Mutating a nanobody against a DUF1795 domain-containing protein

The target is a DUF1795 domain-containing protein.

Target sequence: MTTTAPARSREATAATGERPVLVRWVMPEGFFELPARFEDPDDLADQLLALSEEVLPKGSEEMRVQWAVMVAGNYDTLIEEGVQYAGFVITEVEGERCSAEIHVVLRDLPASVGDDPVKATSKALRSLGTGEVDRVKLACGKAVSCIGVRQTPVSGVLTGSGTDTTMPTWFIQVHLPLPNETVVILEMSTPSAEGWDVFSSMFAGVVKSLRLFDDEGTPLVTPW

Starting nanobody, numbered sequentially along the chain: QVQLQESGGGLVQAGGSLRLSCAASGRTSSIKAMGWFRQAPGKEREFVAAINWSDGSTNYADSVKGRFTISRDNAKNTVYLQMNSLKPEDTAVYYCAASFIPGGRFAFAYWGQGTQVTVSS

Predicted starting complex, target first:
Amino acid sequence: MTTTAPARSREATAATGERPVLVRWVMPEGFFELPARFEDPDDLADQLLALSEEVLPKGSEEMRVQWAVMVAGNYDTLIEEGVQYAGFVITEVEGERCSAEIHVVLRDLPASVGDDPVKATSKALRSLGTGEVDRVKLACGKAVSCIGVRQTPVSGVLTGSGTDTTMPTWFIQVHLPLPNETVVILEMSTPSAEGWDVFSSMFAGVVKSLRLFDDEGTPLVTPW
Amino acid sequence: QVQLQESGGGLVQAGGSLRLSCAASGRTSSIKAMGWFRQAPGKEREFVAAINWSDGSTNYADSVKGRFTISRDNAKNTVYLQMNSLKPEDTAVYYCAASFIPGGRFAFAYWGQGTQVTVSS
């Protein structure tokens, strides 16, 4: 008999006054998750230090502290961008260490999207020219996917090279407009192309688990 | 992690032909696709053609279908672009690109320095 860590249901509320929408999804086992709630910066630091023991079990105390400080330094940006969930996984694929991140973001839809926010979202993403844009049907409604690559800065100070560089980071985004003038955006990203098949398959499962509910707990399907 | 070197550009009369080559070196075993893009003066870089490294399937921009052919040489880690029936509108810097994932035209992360193609009327 083996004991498997359970899949984790996660949720966020897209609130606009009188019409909140509850968004629920399921995360697979093996993800490390950044704290979503903390009272003050000291509490955040304590939670990140505790997490660092799971992330870097064979690392020194100094390495764990450095990791926690680096992650804490990004929290203002995560909050500003509307990030409701941030998780990551570290694994090995064919002998190569690989990692991926998943973010769930809530944002307001601009009034300019009009009566068909799926169409408007698709047009906007195509005009940015940053990825391959497609329509996706989910159990809870129509969404728009965007798949591409971005260049992520890598500090020369951190690498010891003396020169700042970039590295490619591949991503899949799924935008699901909600009936309360908001949007939920799920993104998986990875610098580890070797893990792409594994990570994209795993992310497809997360996206397929997406469900919506009204403030009374009744399942929703978007009208578009 | 991978270096791409284009060759074969030059000046050609309208209606003529030209063959571009792109040799990949470095981490070539990770390549899943290679392709060609071009950029004319004052315009955005645009997709031209791509080839899937494993099954050889190809994709072309509408503006070049029937005139351009992308192909590969398995032994040399090299991709080619045969350009026939060239038009002045094909004048651009042509860039070779590579991807480590089996994505679409937006998954290309590695780029060559470019080779000039000029089509005179």

All structures and binding outcomes here are computed predictions, not measurements.

Mutant 1. There is reason to expect that A107L, in the binder's CDR3, makes binding to the target stronger. Alanine offers only a backbone hydrogen bond to target W170. Leucine keeps that bond and also rests against target G148. A glycine in a strand leaves room above the backbone, and the larger nonpolar side chain probably fills it. This mutant becomes the working design.

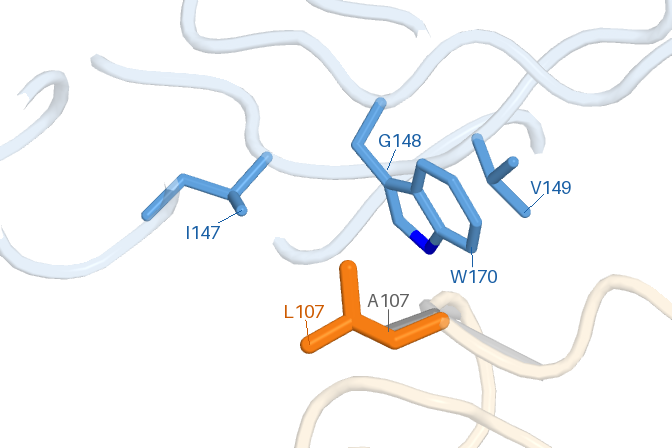
A107L near target I147, G148, V149 and W170, with the old side chain in gray, the new one in orange and target residues in blue. Each close-up shows one of several predicted models, with close polar atoms joined by dashes; the text counts only contacts that most of the models share.

Mutant 2. The Y110N mutation, also in CDR3, compromises predicted affinity for the target. The tyrosine ring lies against target P168, whereas asparagine finds no lasting contact, and binder F100 loses touch with target A193 as well. Aromatic rings stack well on proline, and a short polar amide is probably a poor substitute. Y110 stays.

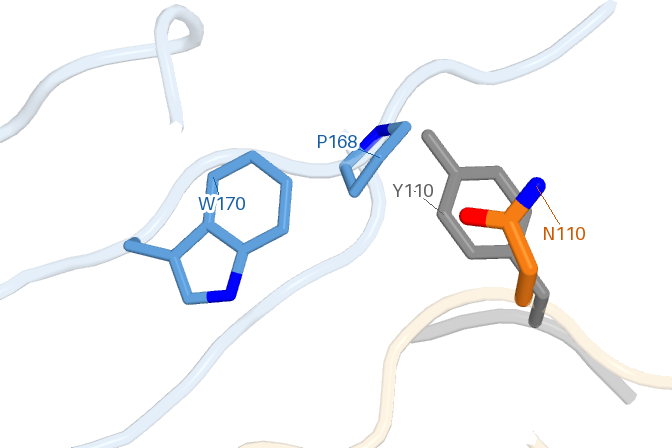
Y110N beside target P168 and W170.

Mutant 3. Predicted binding for A109S in CDR3: likely far weaker than that of the working design. Alanine nestles among target V149, P168 and W170, while its backbone hydrogen-bonds to target Q151. Serine retains all of this except the W170 contact. The likely cost is placing a hydroxyl in nonpolar surroundings, where it gives up water without gaining a partner. Alanine is kept.

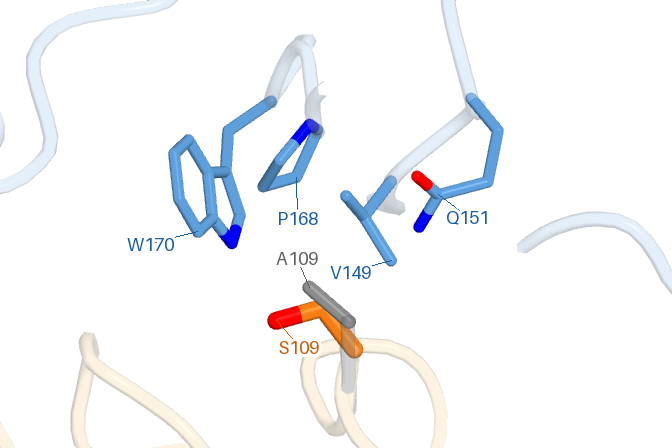
A109S among target V149, Q151, P168 and W170.

Mutant 4. Re: F106Y in CDR3, the mutant is predicted to bind about as tightly as the working design. Phenylalanine covers the target's G129, T130 and G131 loop and the adjoining E132, and forms a backbone-to-backbone hydrogen bond with target V149. Tyrosine loses only the T130 contact. The shared ring seems to do the work, with the hydroxyl merely tolerated, and F106 remains.

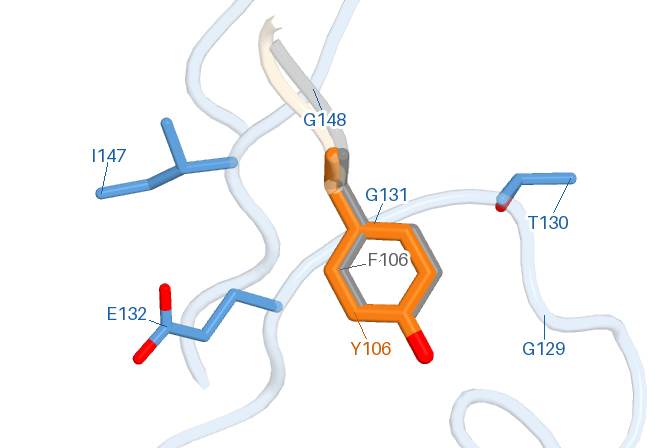
F106Y with target G129 to E132, I147 and G148.

Mutant 5. With G104A applied in CDR3, binding to the target is expected to be greatly reduced. Glycine has no stable contact with the target, and alanine only grazes target E132. Binder L107 gains contact with target W170, but binder F106 comes away from target G129 and T130. The methyl group may shift the loop while offering the carboxylate nothing, though these small changes hardly explain so large a loss. The mutation is dropped.

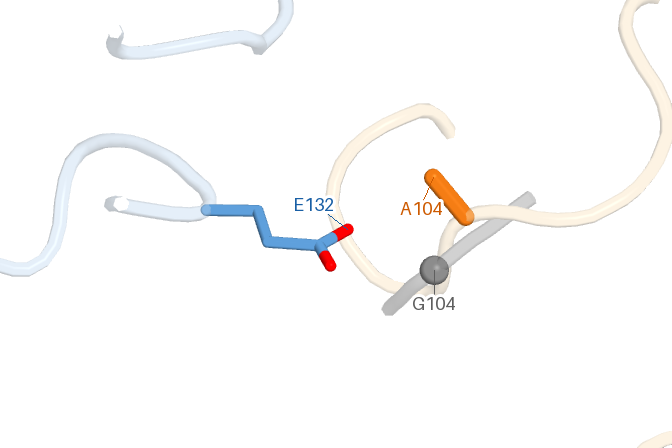
G104A next to target E132.

Mutant 6. Under F106R, the binder's predicted affinity moves sharply downward. Arginine still lies along target G129, G131 and E132, and even donates a hydrogen bond to the G129 backbone. However, the T130 contact and the backbone bond to target V149 both disappear. Since tyrosine gives up T130 harmlessly, the missing backbone bond and aromatic ring are the likelier causes. Phenylalanine stays.

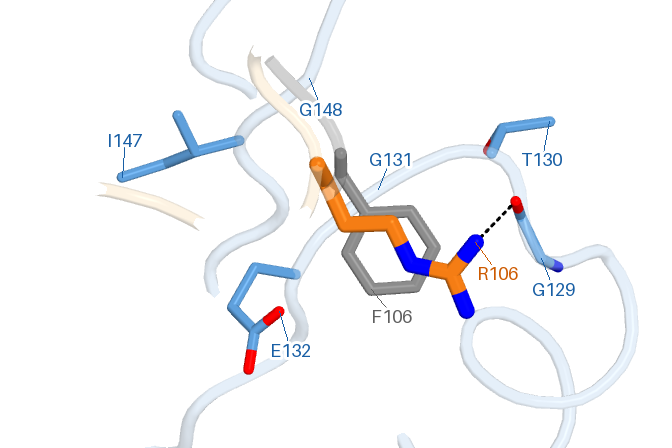
F106R with target G129 to E132, I147 and G148.

Mutant 7. There is reason to expect that A109V makes binding much weaker. Alanine fits against target V149, P168 and W170, but with valine the model cannot place the binder reliably, so there are no new contacts to interpret. Valine is nonpolar like alanine, which suggests that its branched side chain is simply too bulky for the space. It is not carried forward.

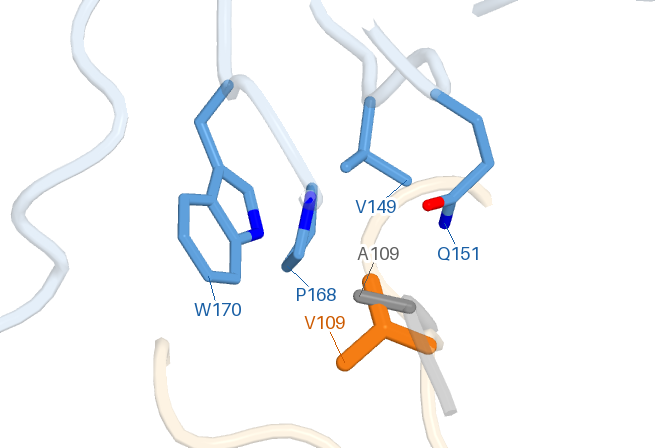
A109V among target V149, Q151, P168 and W170.

Mutant 8. The L107Q mutation severely compromises modelled affinity. Glutamine keeps the backbone bond to target W170 but trades leucine's contact with target G148 for contacts with I147 and W170. Elsewhere, binder G104 gains a backbone hydrogen bond to target E132, and binder A109 loses target V149. A polar amide probably suits this nonpolar patch poorly and may unsettle its neighbors, so new contacts need not mean a better fit. L107 is retained.

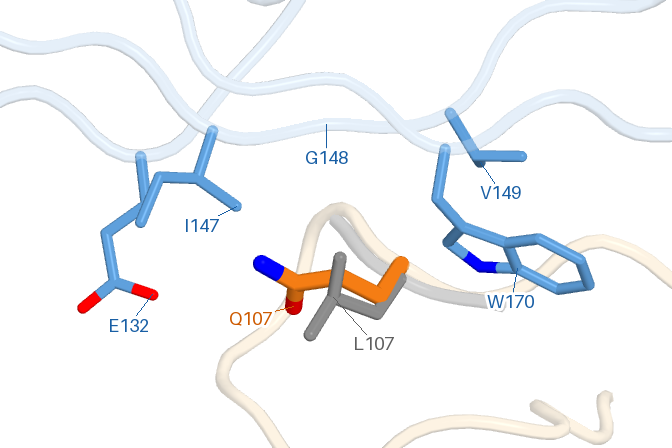
L107Q with target E132, I147, G148, V149 and W170.

Mutant 9. Predicted binding for F106L: likely far weaker than that of the working design. Leucine still touches target G131 and E132 but misses G129 and T130, and its backbone bonds to E132 instead of V149. Binder R27, R105 and Y110 pick up contacts with target E96, E132 and W170, respectively, while binder I101 loses target A193. Such scattered changes suggest a shifted pose, and nonpolar character alone does not seem to replace a flat ring. The working design is unchanged.

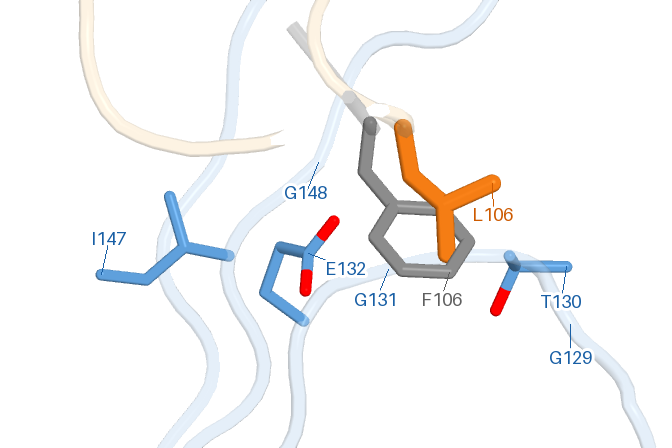
F106L with target G129 to E132, I147 and G148.

Mutant 10. Re: F106E, the mutant is predicted to bind far more loosely. Of phenylalanine's contacts, glutamate keeps only target G131 and E132, and the backbone bond to target V149 is lost again. Its negative charge also sits close to that of E132, so repulsion probably adds to the cost of removing the ring. The mutation is discarded.

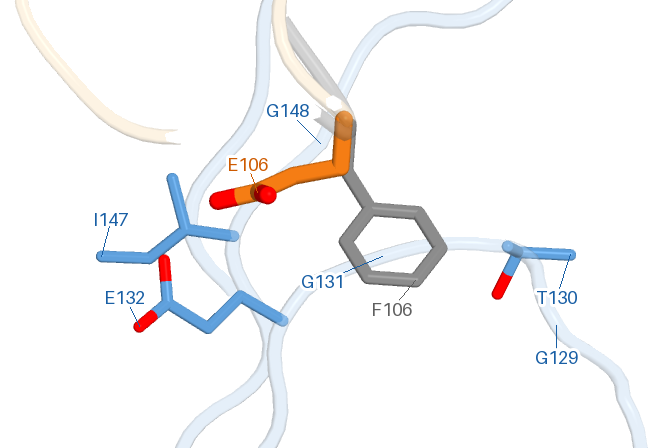
F106E with target G129 to E132, I147 and G148.

Mutant 11. With I101M applied in CDR3, binding is expected to be reduced. Both side chains meet target W170 and the helical residues A193 and W196, but with methionine the neighboring binder F100 loses its contact with W170. Isoleucine is branched and relatively rigid, so it may support this nonpolar cluster better than a flexible chain does. I101 stays.

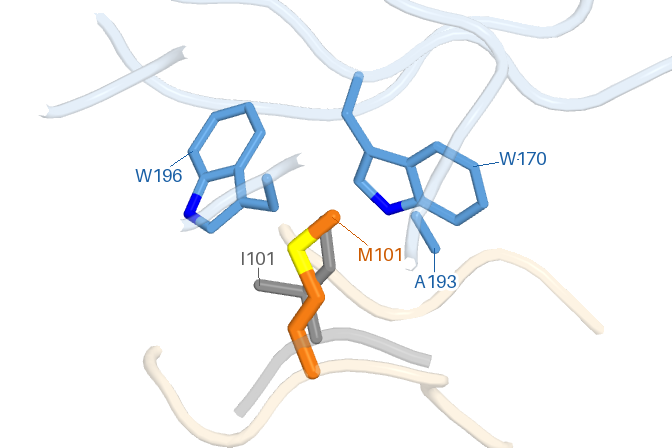
I101M against target W170, A193 and W196.

Mutant 12. Under A109K, computed affinity moves steeply downward. As with valine, no dependable bound arrangement emerges. Lysine would have to fit a long, charged side chain where alanine's methyl sits among target V149, P168 and W170. Taken together, the mutants at this position suggest a site that tolerates neither bulk nor polarity, and A109 remains.

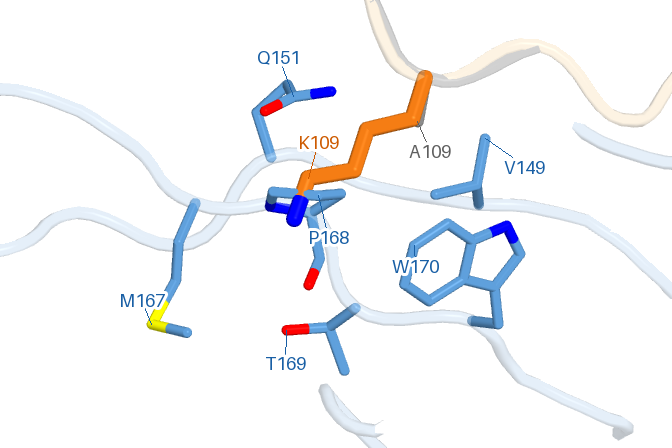
A109K laid onto the earlier design's pose, with target V149, Q151 and M167 to W170.

Mutant 13. There is reason to expect that S30Q, in the binder's CDR1, makes binding neither appreciably stronger nor weaker. Serine only brushes target E194, whereas the longer glutamine reaches it with a hydrogen bond. That bond may do little more than replace bonds to water, and E194 already has a salt bridge with binder R27. S30 is kept.

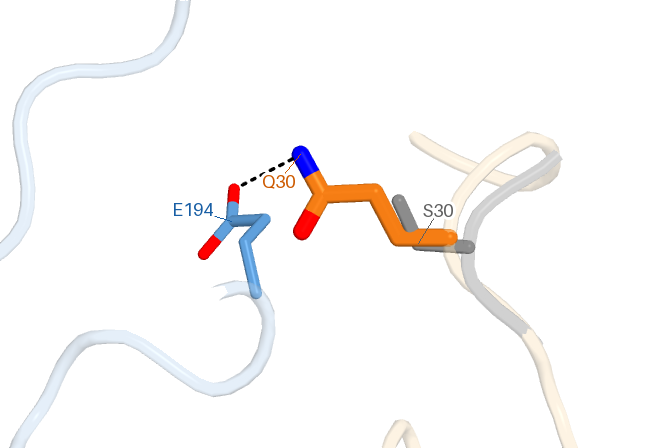
S30Q beside target E194.

Mutant 14. The G104S mutation boosts predicted affinity for the target. Where glycine has no lasting contact, serine forms a hydrogen bond with target E132. As with alanine, binder L107 gains target W170 and binder F106 loses target T130, but this time F106 holds on to G129. Alanine and serine are close in size, so the hydroxyl's ability to pair with the carboxylate probably accounts for their opposite outcomes. This mutant, carrying both S104 and L107, becomes the working design.

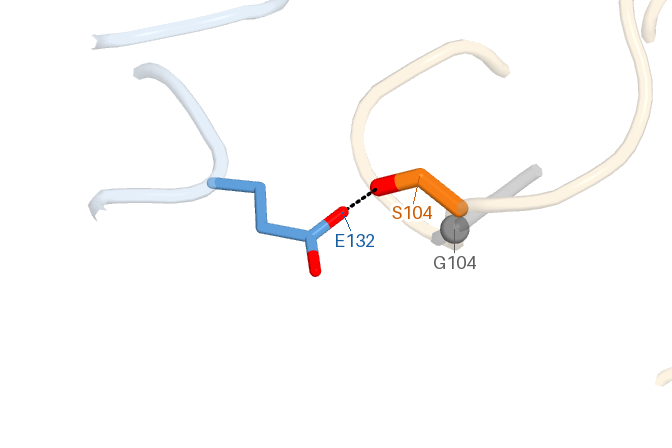
G104S next to target E132.

Mutant 15. Predicted binding for F106G: likely weaker than that of the new working design. Glycine gives up the ring's contacts with target G129, G131 and E132 but preserves the backbone bond to V149. Binder R105 gains a backbone bond to target E132, and binder L107 reaches target W196. The loss is milder than with arginine, leucine or glutamate, perhaps because the V149 bond survives, although those mutants also lack S104. F106 stays.

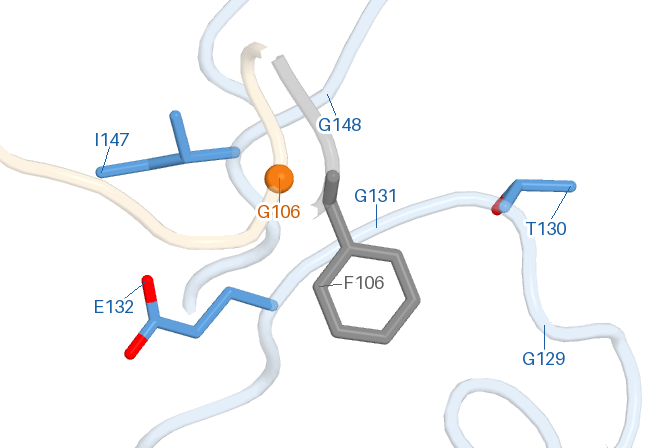
F106G with target G129 to E132, I147 and G148.

Mutant 16. Re: S30T, the mutant is predicted to bind the target more loosely. Serine's light touch on target E194 disappears, and threonine makes no persistent contact in its place. So faint a contact does not explain the loss well, though branching close to the backbone may disturb CDR1. Serine is retained.

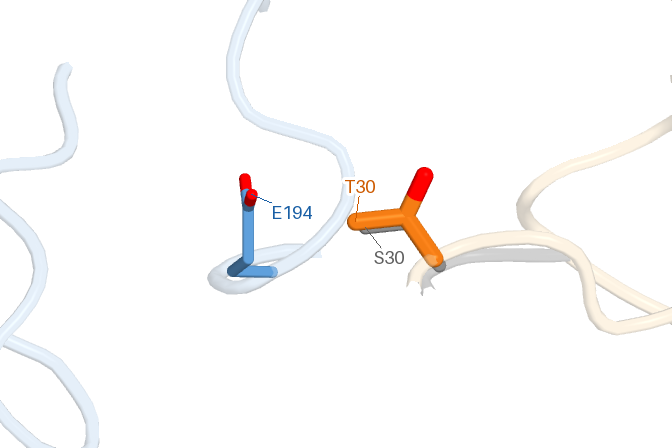
S30T beside target E194.

The best design overall is mutant 14, which combines A107L and G104S. It is predicted to bind far better than the starting nanobody, and its interface is modelled with confidence.

Final sequence: QVQLQESGGGLVQAGGSLRLSCAASGRTSSIKAMGWFRQAPGKEREFVAAINWSDGSTNYADSVKGRFTISRDNAKNTVYLQMNSLKPEDTAVYYCAASFIPGSRFLFAYWGQGTQVTVSS

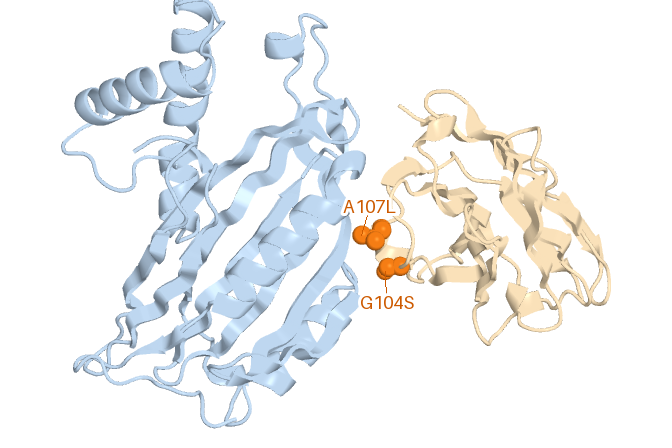
The whole final complex, with the target in pale blue, the binder in pale orange and the side chains that differ from the start as orange spheres.

For this target, the predictions favor an interface carried by CDR3, with nonpolar side chains gathered around target W170. Binder F100 and I101 cover W170 and A193, and I101 also reaches W196. Leucine suits binder position 107, over target G148 and W170. Position 109 favors the small alanine among target V149, P168 and W170, and position 110 favors tyrosine against P168. Position 106 favors an aromatic ring, phenylalanine or tyrosine, across target G129, G131 and E132.

Polar contacts complete the modelled fit. The backbones of binder residues 106, 107 and 109 hydrogen-bond to target V149, W170 and Q151, respectively, and serine at 104 pairs with target E132. In CDR1, R27 forms a salt bridge with target E194, though neither R27 nor F100 is tested by mutation. Position 30 accepts serine or glutamine.

The predictions argue most strongly against bulk or polarity at binder position 109, glutamine at 107, alanine at 104, and charged or aliphatic replacements at 106. They also disfavor glycine at 106, methionine at 101, asparagine at 110 and threonine at 30.